Editing a nanobody against the bacterial UPF0235 protein DRQ25_13985

The target is the bacterial UPF0235 protein DRQ25_13985, possibly a single domain of it: MRGENGILHLRIKVIPRAGITEVRGRMADNTVKIALNAPPSDGKANAELIKFLAGEFATRSSSVSILSGNSSRKKLIAIASYSKIPGWFREQVP

The starting binder is a nanobody: QVQLVESGGGLVQVGGSLRLSCVVSGSISFDNLIGWYRQAPGKRREMVADILGNGNTFYAGSVKGRFTISRDNAKKTSYLQMNNVKPEDTGVYYCRLLGITQYWGQGTQVTVSS

Co-folded model of the target and the binder:
């Protein structure tokens, strides 16, 4: 019986128009702040976010889904078929 | 309401073994990352081992080869088997569930004595 999906869920807050795409820390509610080197337009920022997360978790872009918040800075993300866990995902606000 | 409860801590002799358990209760999917962390007095909490929903495991260098993390998804439980323990393994061991939010247990004390 396969009971596990192996799908990670992540709440993020996008900071658009950054000079580089990078994780900027974690909020008290466990939301990860991610700066994006992309304009705030939903299409471009969303594409950059998906590309960044796919790279960080070593998965396909098609395995990264925005479950909610497509046009919002706060988004809920699902990541499937990952083979890597980035260090920033493990790190905690103490 | 989600709760994580560690158990199995206590006093163990150098070179001995101890098995920690973490039971997750509440309305939450048990398909995310489960981790074990530890904190010695005066030190930062540090990662000991992680186990992913797909079964992949990661270990801190200081425990690799001595500790084994596992999970039983039907029981919503993670285990940390600690073998060949050393004095530097002394500390409070915390279970962590990382998903949309994160949850921590209250911790269980492990004391390695000679």
């Amino acid at each position: 019986m396969r009971g596990e999906n192996g799908i990670l869920h992540l709440r993020i807050k996008v900071i658009p128009r950054a000079g580089i795409t990078e994780v900027r820390g974690r909020m008290a509610d466990n939301t990860v702040k991610i700066a994006l080197n992309a304009p705030p337009s939903d299409g471009k920022a969303n594409a950059e976010l998906i590309k960044f997360l796919a790279g960080e978790f070593a998965t396909r872009s098609s395995s990264v889904s925005i479950l909610s918040g497509n046009s919002s800075r706060k988004k809920l993300i699902a990541i499937a078929s990952y083979s890597k866990i980035p260090g920033w995902f493990r790190e905690q606000v103490p | 309401q989600v709760q994580l409860v560690e158990s199995g801590g206590g006093l163990v002799q150098v070179g001995g073994s101890l098995r920690l358990s973490c039971v997750v209760s509440g309305s939450i999917s048990f398909d995310n990352l489960i981790g074990w962390y530890r904190q010695a007095p005066g030190k930062r909490r540090e990662m000991v081992a992680d186990i992913l929903g797909n079964g992949n495991t990661f270990y801190a260098g200081s425990v690799k080869g001595r500790f084994t993390i596992s999970r039983d998804n039907a029981k919503k439980t993670s285990y940390l088997q600690m073998n060949n323990v050393k004095p530097e393994d002394t500390g409070v061991y915390y279970c962590r569930l990382l998903g949309i939010t994160q949850y921590w247990g209250q911790g269980t004390q492990v004391t390695v004595s000679s």

Numbering runs sequentially along each chain and follows no antibody scheme. All structures and outcomes here come from computational prediction, with no experimental check.

The nanobody sits across strands, loops and a helix of the target. In CDR2, D50 forms a salt bridge with the target's helical R90, and L52 rests against target loop residues Y82 and I85. In CDR3, L98 meets target F89, I100 lies on target strand residues H9 and L76, and R96 hydrogen bonds to the backbone of R90. Binder R96, Q102 and framework W104 gather around target Q92. Edits always name binder residues, and the starting design is the first running best.

Round 1 is L52I/R96K/L98I, changing the residues that meet target Y82 and I85, R90 and Q92, and F89. Versus the running best, it is predicted to bind worse, and no reliable pose emerges. Isoleucine branches closer to the backbone than leucine, and lysine has fewer hydrogen bond donors than arginine, so any of these conservative swaps could disturb the fit.

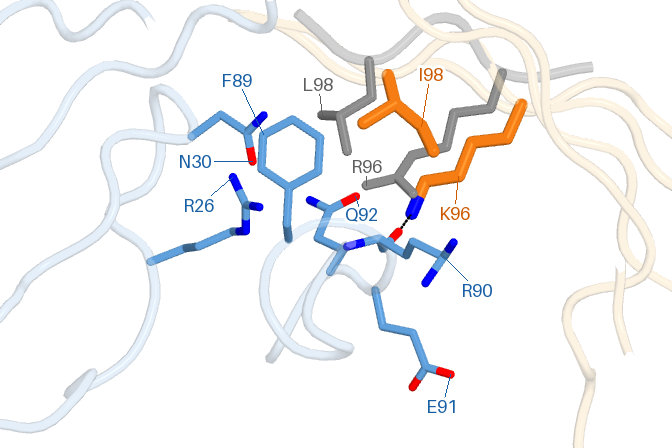
R96K and L98I near target F89, R90 and Q92, with old side chains gray, new ones orange and target residues blue. Dashes in these pictures mark polar contacts in a single prediction; some don't hold up in repeat predictions, and the text doesn't count them.

Round 2 is N54D/G99S/I100T. N54 in CDR2 grazes target G6 and Y82, G99 in CDR3 grazes H9 and N30, and I100 covers H9 and L76. Should the binder carry these edits, its affinity is expected to fall. The variant cannot be placed with confidence, leaving the cause open.

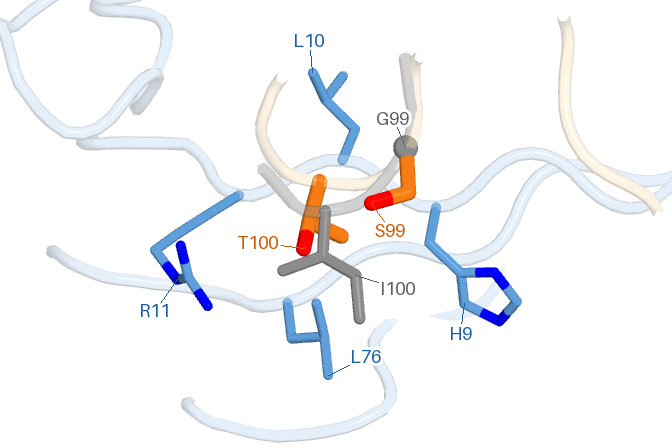
I100T and G99S, overlaid on the earlier pose, near target H9, R11 and L76.

Round 3 is G55S, at a CDR2 position with no lasting target contact. Model output for G55S: essentially unaltered binding. Serine finds no steady partner either, which probably explains the indifference. The running best keeps glycine.

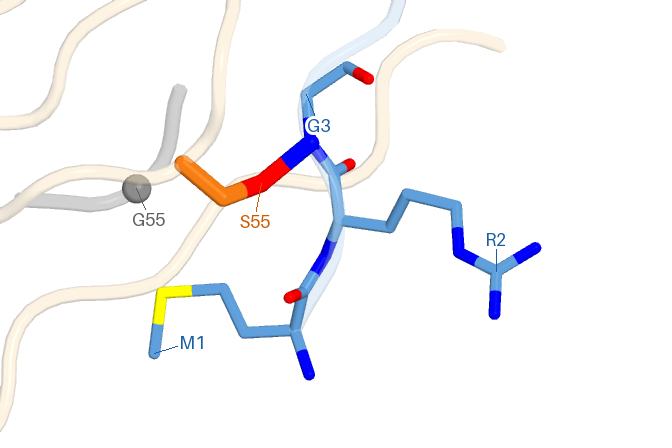
G55S with target M1, R2 and G3.

Round 4 is N32Q/D50P/L52Y. N32 in CDR1 brushes target I7, L8 and H9, D50 pairs with R90, and L52 rests on Y82 and I85. This variant is predicted to bind worse than the running best and has no dependable pose. Proline cannot make the salt bridge and tyrosine may crowd its site, but the effects cannot be separated.

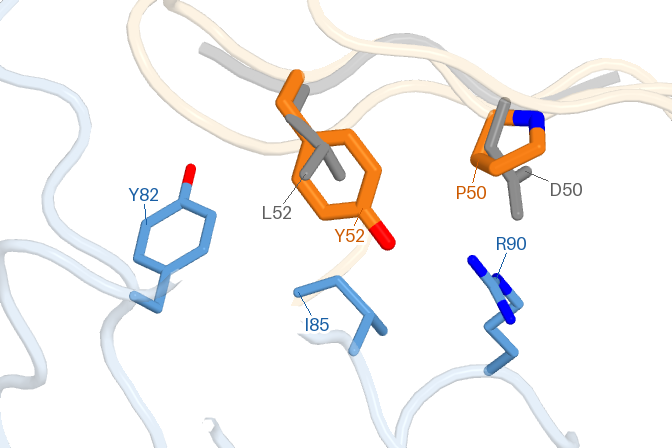
L52Y and D50P, overlaid on the earlier pose, near target Y82, I85 and R90.

Round 5 is L52P, replacing the leucine against target Y82 and I85. With this edit, predicted affinity rises sharply, and it becomes the running best. Proline keeps both partners. Elsewhere, framework Y37 now leans on target Q92, framework R45 gains a backbone hydrogen bond to Q92, and D50 nestles against R90. The compact ring may stiffen CDR2 and let the whole binding face settle closer.

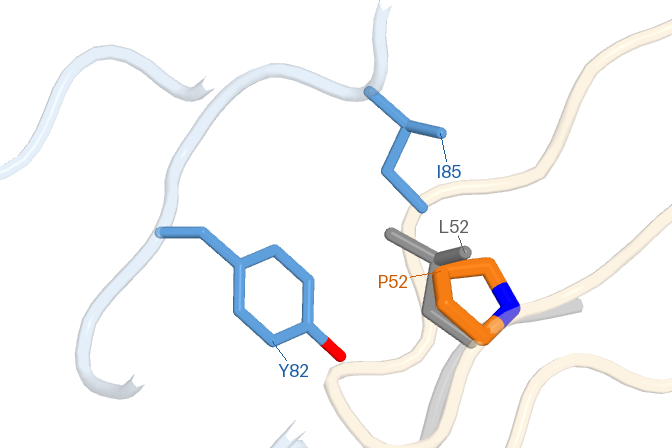
L52P beside target Y82 and I85.

Round 6 is F58W, at a CDR2 residue lying against target R90. The model gives impaired binding. Tryptophan still covers R90, binder M47 joins it, and N56 hydrogen bonds to the backbone of target S83. However, the Y37 and R45 contacts with Q92 disappear, as does the bond from R96 to the backbone of target E91. The larger ring may tilt the binder away from that loop.

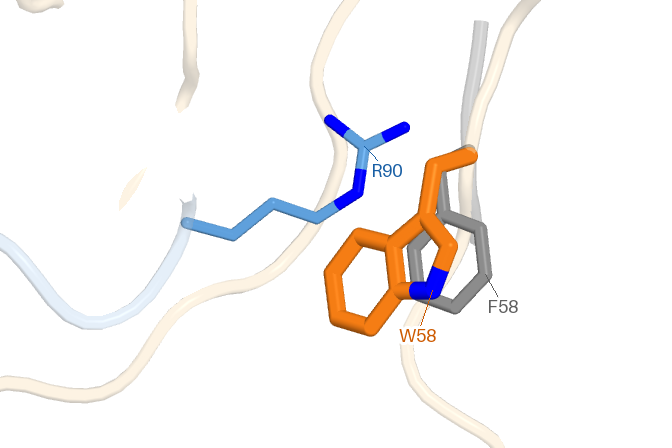
F58W beside target R90.

Round 7 is P52M/G53M/G55V, all in CDR2. P52 sits on target Y82 and I85, G53 skims N5, G6 and Y82, and G55 has no steady partner. Versus the running best, the variant is predicted to bind far worse. M52 additionally reaches target L8, M53 meets G6, and V55 stays free, while N54 loses its backbone hydrogen bond to Y82. Replacing the proline and both glycines plausibly reshapes the turn, outweighing the added contact.

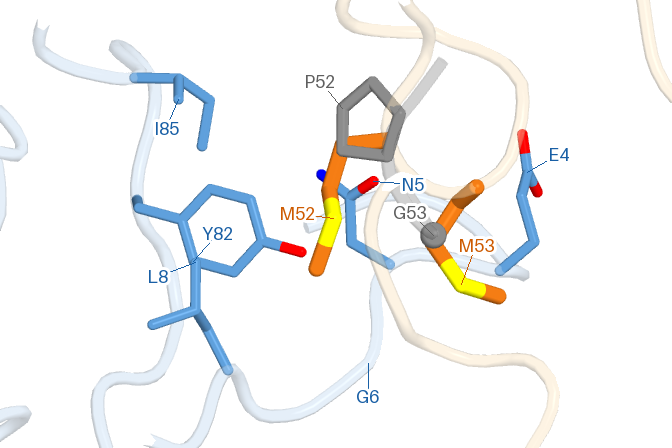
P52M and G53M near target G6, L8, Y82 and I85.

Round 8 is N56Y, at a CDR2 residue in faint contact with target S83. Should the binder carry it, affinity is expected to drop. Tyrosine settles against S83, but the backbone bond from N54 to Y82 again goes missing. Fitting the ring may pull the turn out of position.

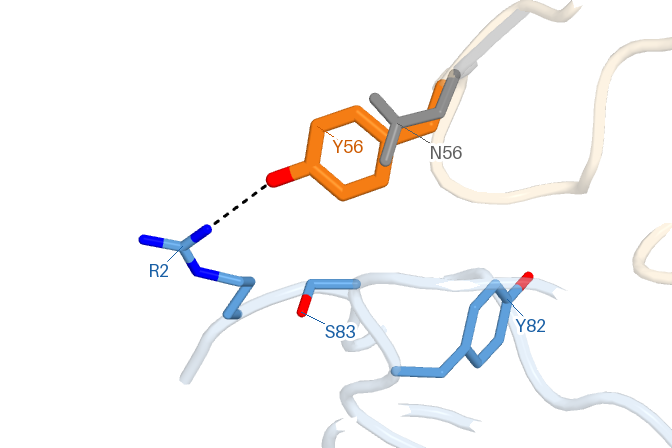
N56Y near target Y82 and S83.

Round 9 is T101N in CDR3, where threonine only brushes target R11 and N30. Model output for T101N: improved binding, and the edit joins L52P in the running best. Asparagine hydrogen bonds to R11, probably because its amide oxygen reaches farther toward the arginine than threonine's hydroxyl does.

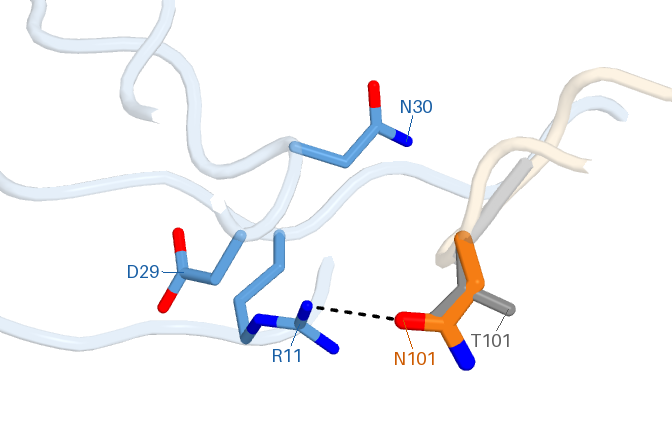
T101N near target R11 and N30.

Round 10 is L33N, at the CDR1 leucine that lies against target F89. Compared with the running best, it is predicted to bind far worse, with no credible pose. A polar amide is likely a poor substitute for hydrocarbon against an aromatic ring.

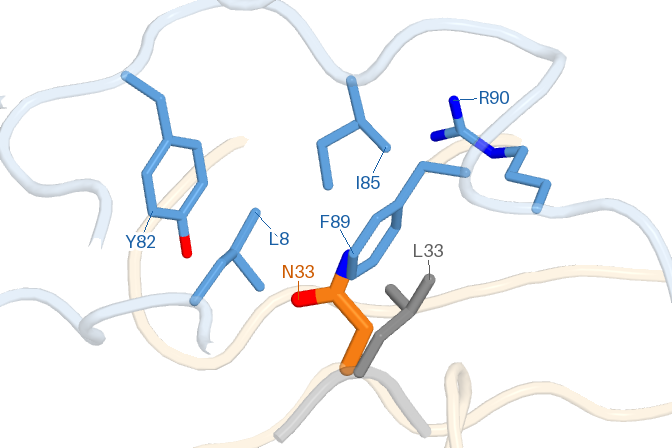
L33N, overlaid on the earlier pose, near target L8, I85 and F89.

Round 11 is L33V/G53I/F58Y. L33 contacts target F89, G53 skims G6 and Y82, and F58 covers R90. With these edits, predicted affinity falls. Valine only grazes target L8, I85 and F89, I53 meets G6, and Y58 stays on R90. The backbone bond from N54 to Y82 is lost once more. An underfilled hydrophobic patch and a crowded turn are both plausible causes.

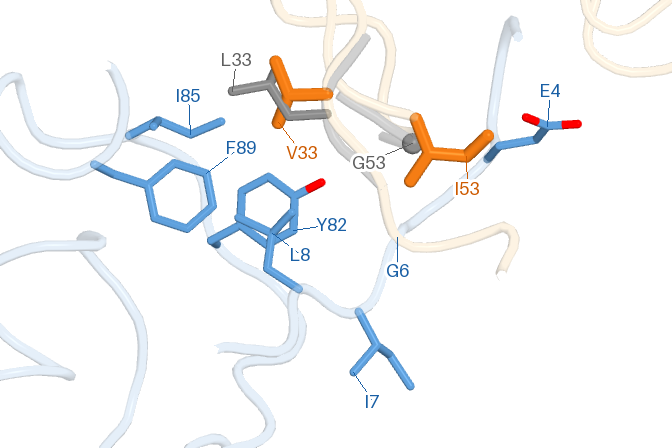
G53I and L33V near target G6, L8, Y82, I85 and F89.

Round 12 is L33I, again changing the leucine on target F89. The model shows about the same binding, and leucine stays. Isoleucine contacts L8 and I85 as well as F89, while N54 leaves target N5 and both I100 and N101 let go of R11. Gains and losses may cancel, and position 33 appears to accept a hydrophobic side chain of leucine's size.

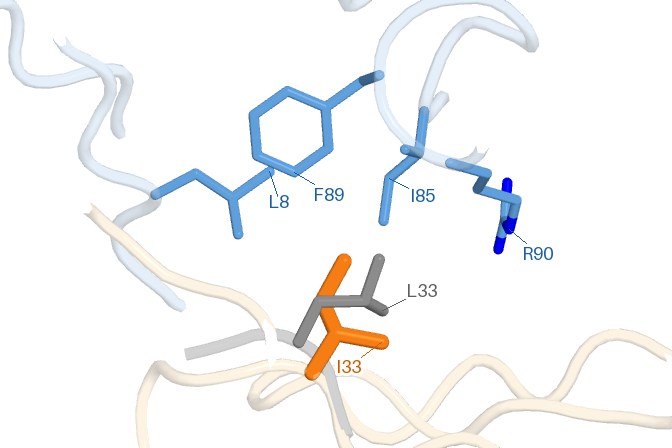
L33I near target L8, I85 and F89.

Round 13 is D31E/G99K/I100M. D31 in CDR1 grazes target G6, I7 and H9. G99 and I100 both make backbone hydrogen bonds to N30, and I100 also lies on H9, R11 and L76. Versus the running best, predicted binding is far worse. E31 meets target N5 as N54 leaves it, K99 rests on H9 without the N30 bond, and M100 keeps its contacts except R11. Losing glycine may distort CDR3, though that edit is not isolated.

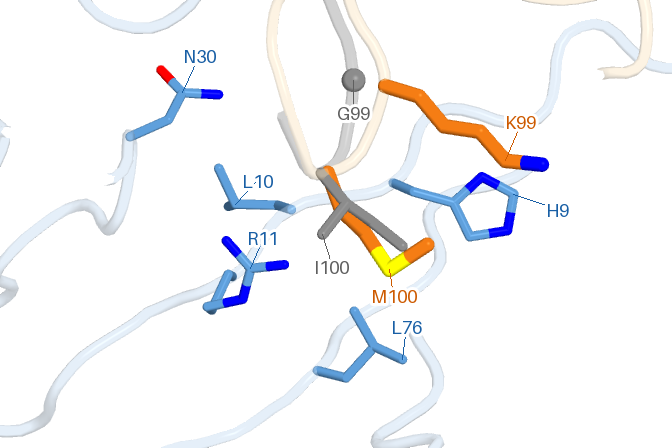
I100M and G99K near target H9, R11, N30 and L76.

Round 14 is D50E, lengthening the acid that pairs with target R90. Should the binder carry it, affinity is expected to fall steeply. The salt bridge survives, but the pose shifts. F58 moves onto target Y82, S83 and I85, while L33 leaves F89, P52 leaves I85, and Y37 loses its bond to the backbone of R90. The extra methylene seems to preserve the charge pair at the cost of the surrounding fit.

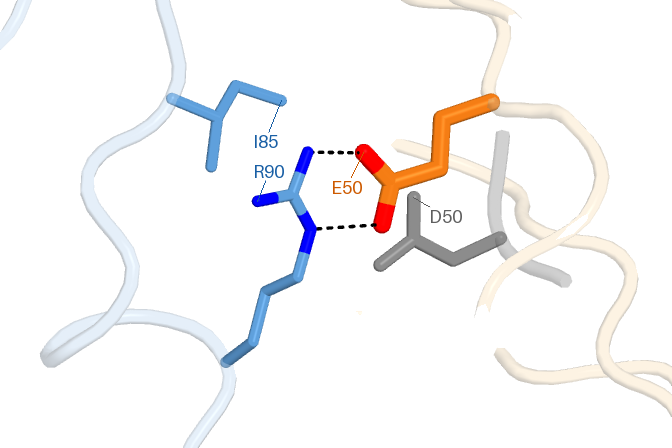
D50E near target I85 and R90.

Round 15 is I28V/N32Q/I100A. Neither I28 nor N32 in CDR1 has a steady partner in the running best, while I100 lies on target H9, R11 and L76 and bonds to N30. Model output for this trio: improved binding, and all three edits are kept. V28 remains free. Q32 hydrogen bonds to the backbone of target I7 and H9, makes a further bond to H9, and rests on L8. A100 gives up R11 and L76, retains H9 and N30, and adds a backbone-to-backbone bond with H9. Longer reach at 32 and less bulk at 100 may together let the binder grip this strand, though neither can be credited alone.

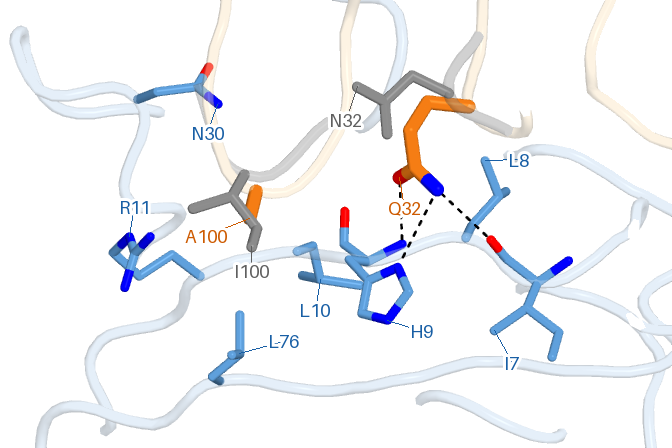
I100A and N32Q near target I7, L8, H9 and N30.

Round 16 is L33E, placing an acid where leucine meets target F89. It is predicted to bind far worse than the running best, and no trustworthy pose is found. Burying a charge among target L8, I85 and F89 is probably costly, consistent with the asparagine result.

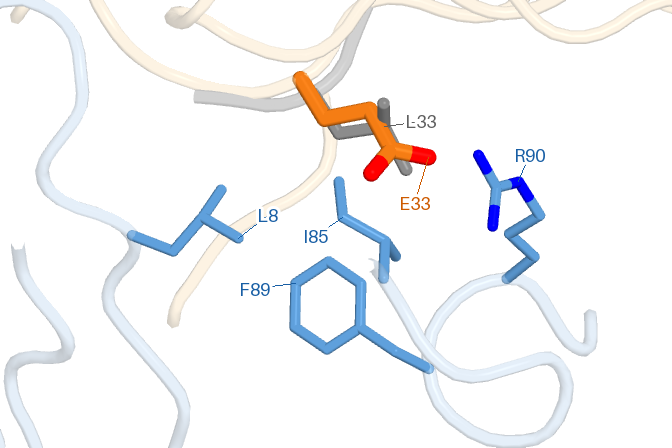
L33E, overlaid on the earlier pose, near target L8, I85 and F89.

Round 17 is N56D/G99S/N101T. N56 brushes target S83, G99 makes a backbone bond to N30, and N101 by now only grazes R11 and N30. With these edits, predicted affinity drops sharply. D56 and T101 touch as lightly as their predecessors, S99 loses the N30 bond, and Q32 slips off target L8. A side chain at 99 may disturb the loop, but the variant also undoes the favorable edit of round 9.

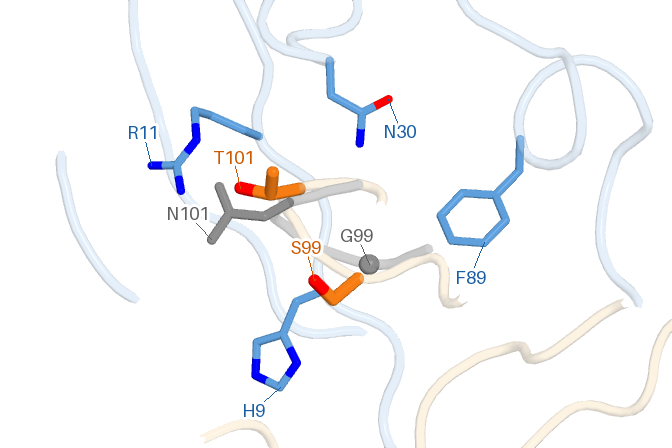
G99S and N101T near target H9, R11 and N30.

Round 18 is D31F/N101D/Q102L. D31 skims target I7 and Y82, N101 skims R11 and N30, and Q102 rests on N30. The model returns roughly unaltered binding, so the edits are not kept. D101 forms a salt bridge with R11, L102 stays on N30, F31 only grazes I7, and Q32 settles on H9. R96 is no longer close to the like-charged target R26, but the backbone bonds from R45 to Q92 and G53 to Y82 vanish. These changes may offset each other.

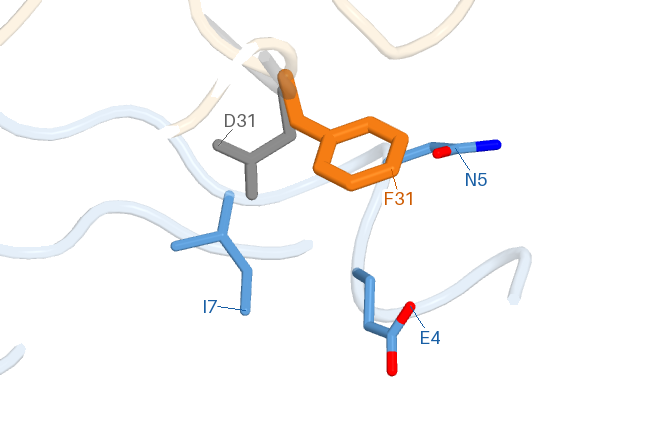
D31F near target E4, N5 and I7.

The overall best is the round 15 design, carrying I28V/N32Q/L52P/I100A/T101N. It has a confidently modelled interface and is predicted to bind far better than the start: QVQLVESGGGLVQVGGSLRLSCVVSGSVSFDQLIGWYRQAPGKRREMVADIPGNGNTFYAGSVKGRFTISRDNAKKTSYLQMNNVKPEDTGVYYCRLLGANQYWGQGTQVTVSS

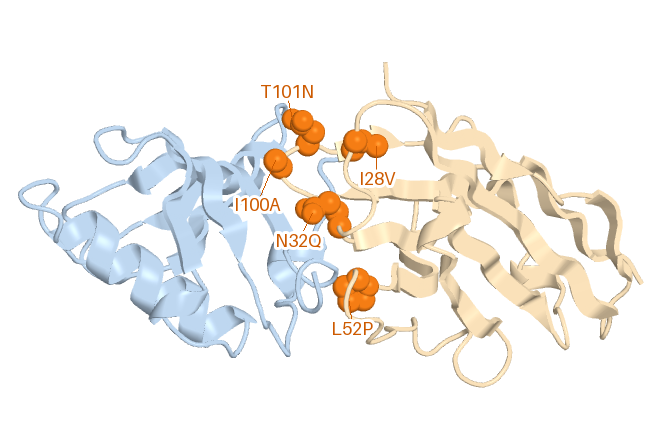
The whole final complex, with the target pale blue, the binder pale orange and side chains that differ from the start as orange spheres.

Against this target, the predictions favor a close fit to the hydrophobic patch of Y82, I85 and F89. Binder position 33 needs a hydrophobic residue such as leucine or isoleucine, backed by L98 on F89, and proline at 52 gives the largest predicted gain. Target R90 is best met by the short aspartate at 50 and phenylalanine at 58, with binder Y37 and R96 bonding to its backbone. Framework Y37, R45 and W104 hold target Q92.

Along target I7 to H9 and at N30, the predictions favor hydrogen bonding, much of it through backbone. Glutamine at 32, glycine at 99 and alanine at 100 provide this, although they are only tested in combinations. Asparagine is preferred to threonine at 101 near target R11, though its hydrogen bond does not persist in the final design.

The predictions argue against asparagine or glutamate at 33, a longer acid at 50, tryptophan at 58, and bulky additions around the CDR2 turn that cost N54 its backbone bond to target Y82. Every variant that replaces G99 also fares worse, always alongside other edits. Extra side-chain contact repeatedly fails to raise predicted affinity when backbone hydrogen bonds are lost in exchange.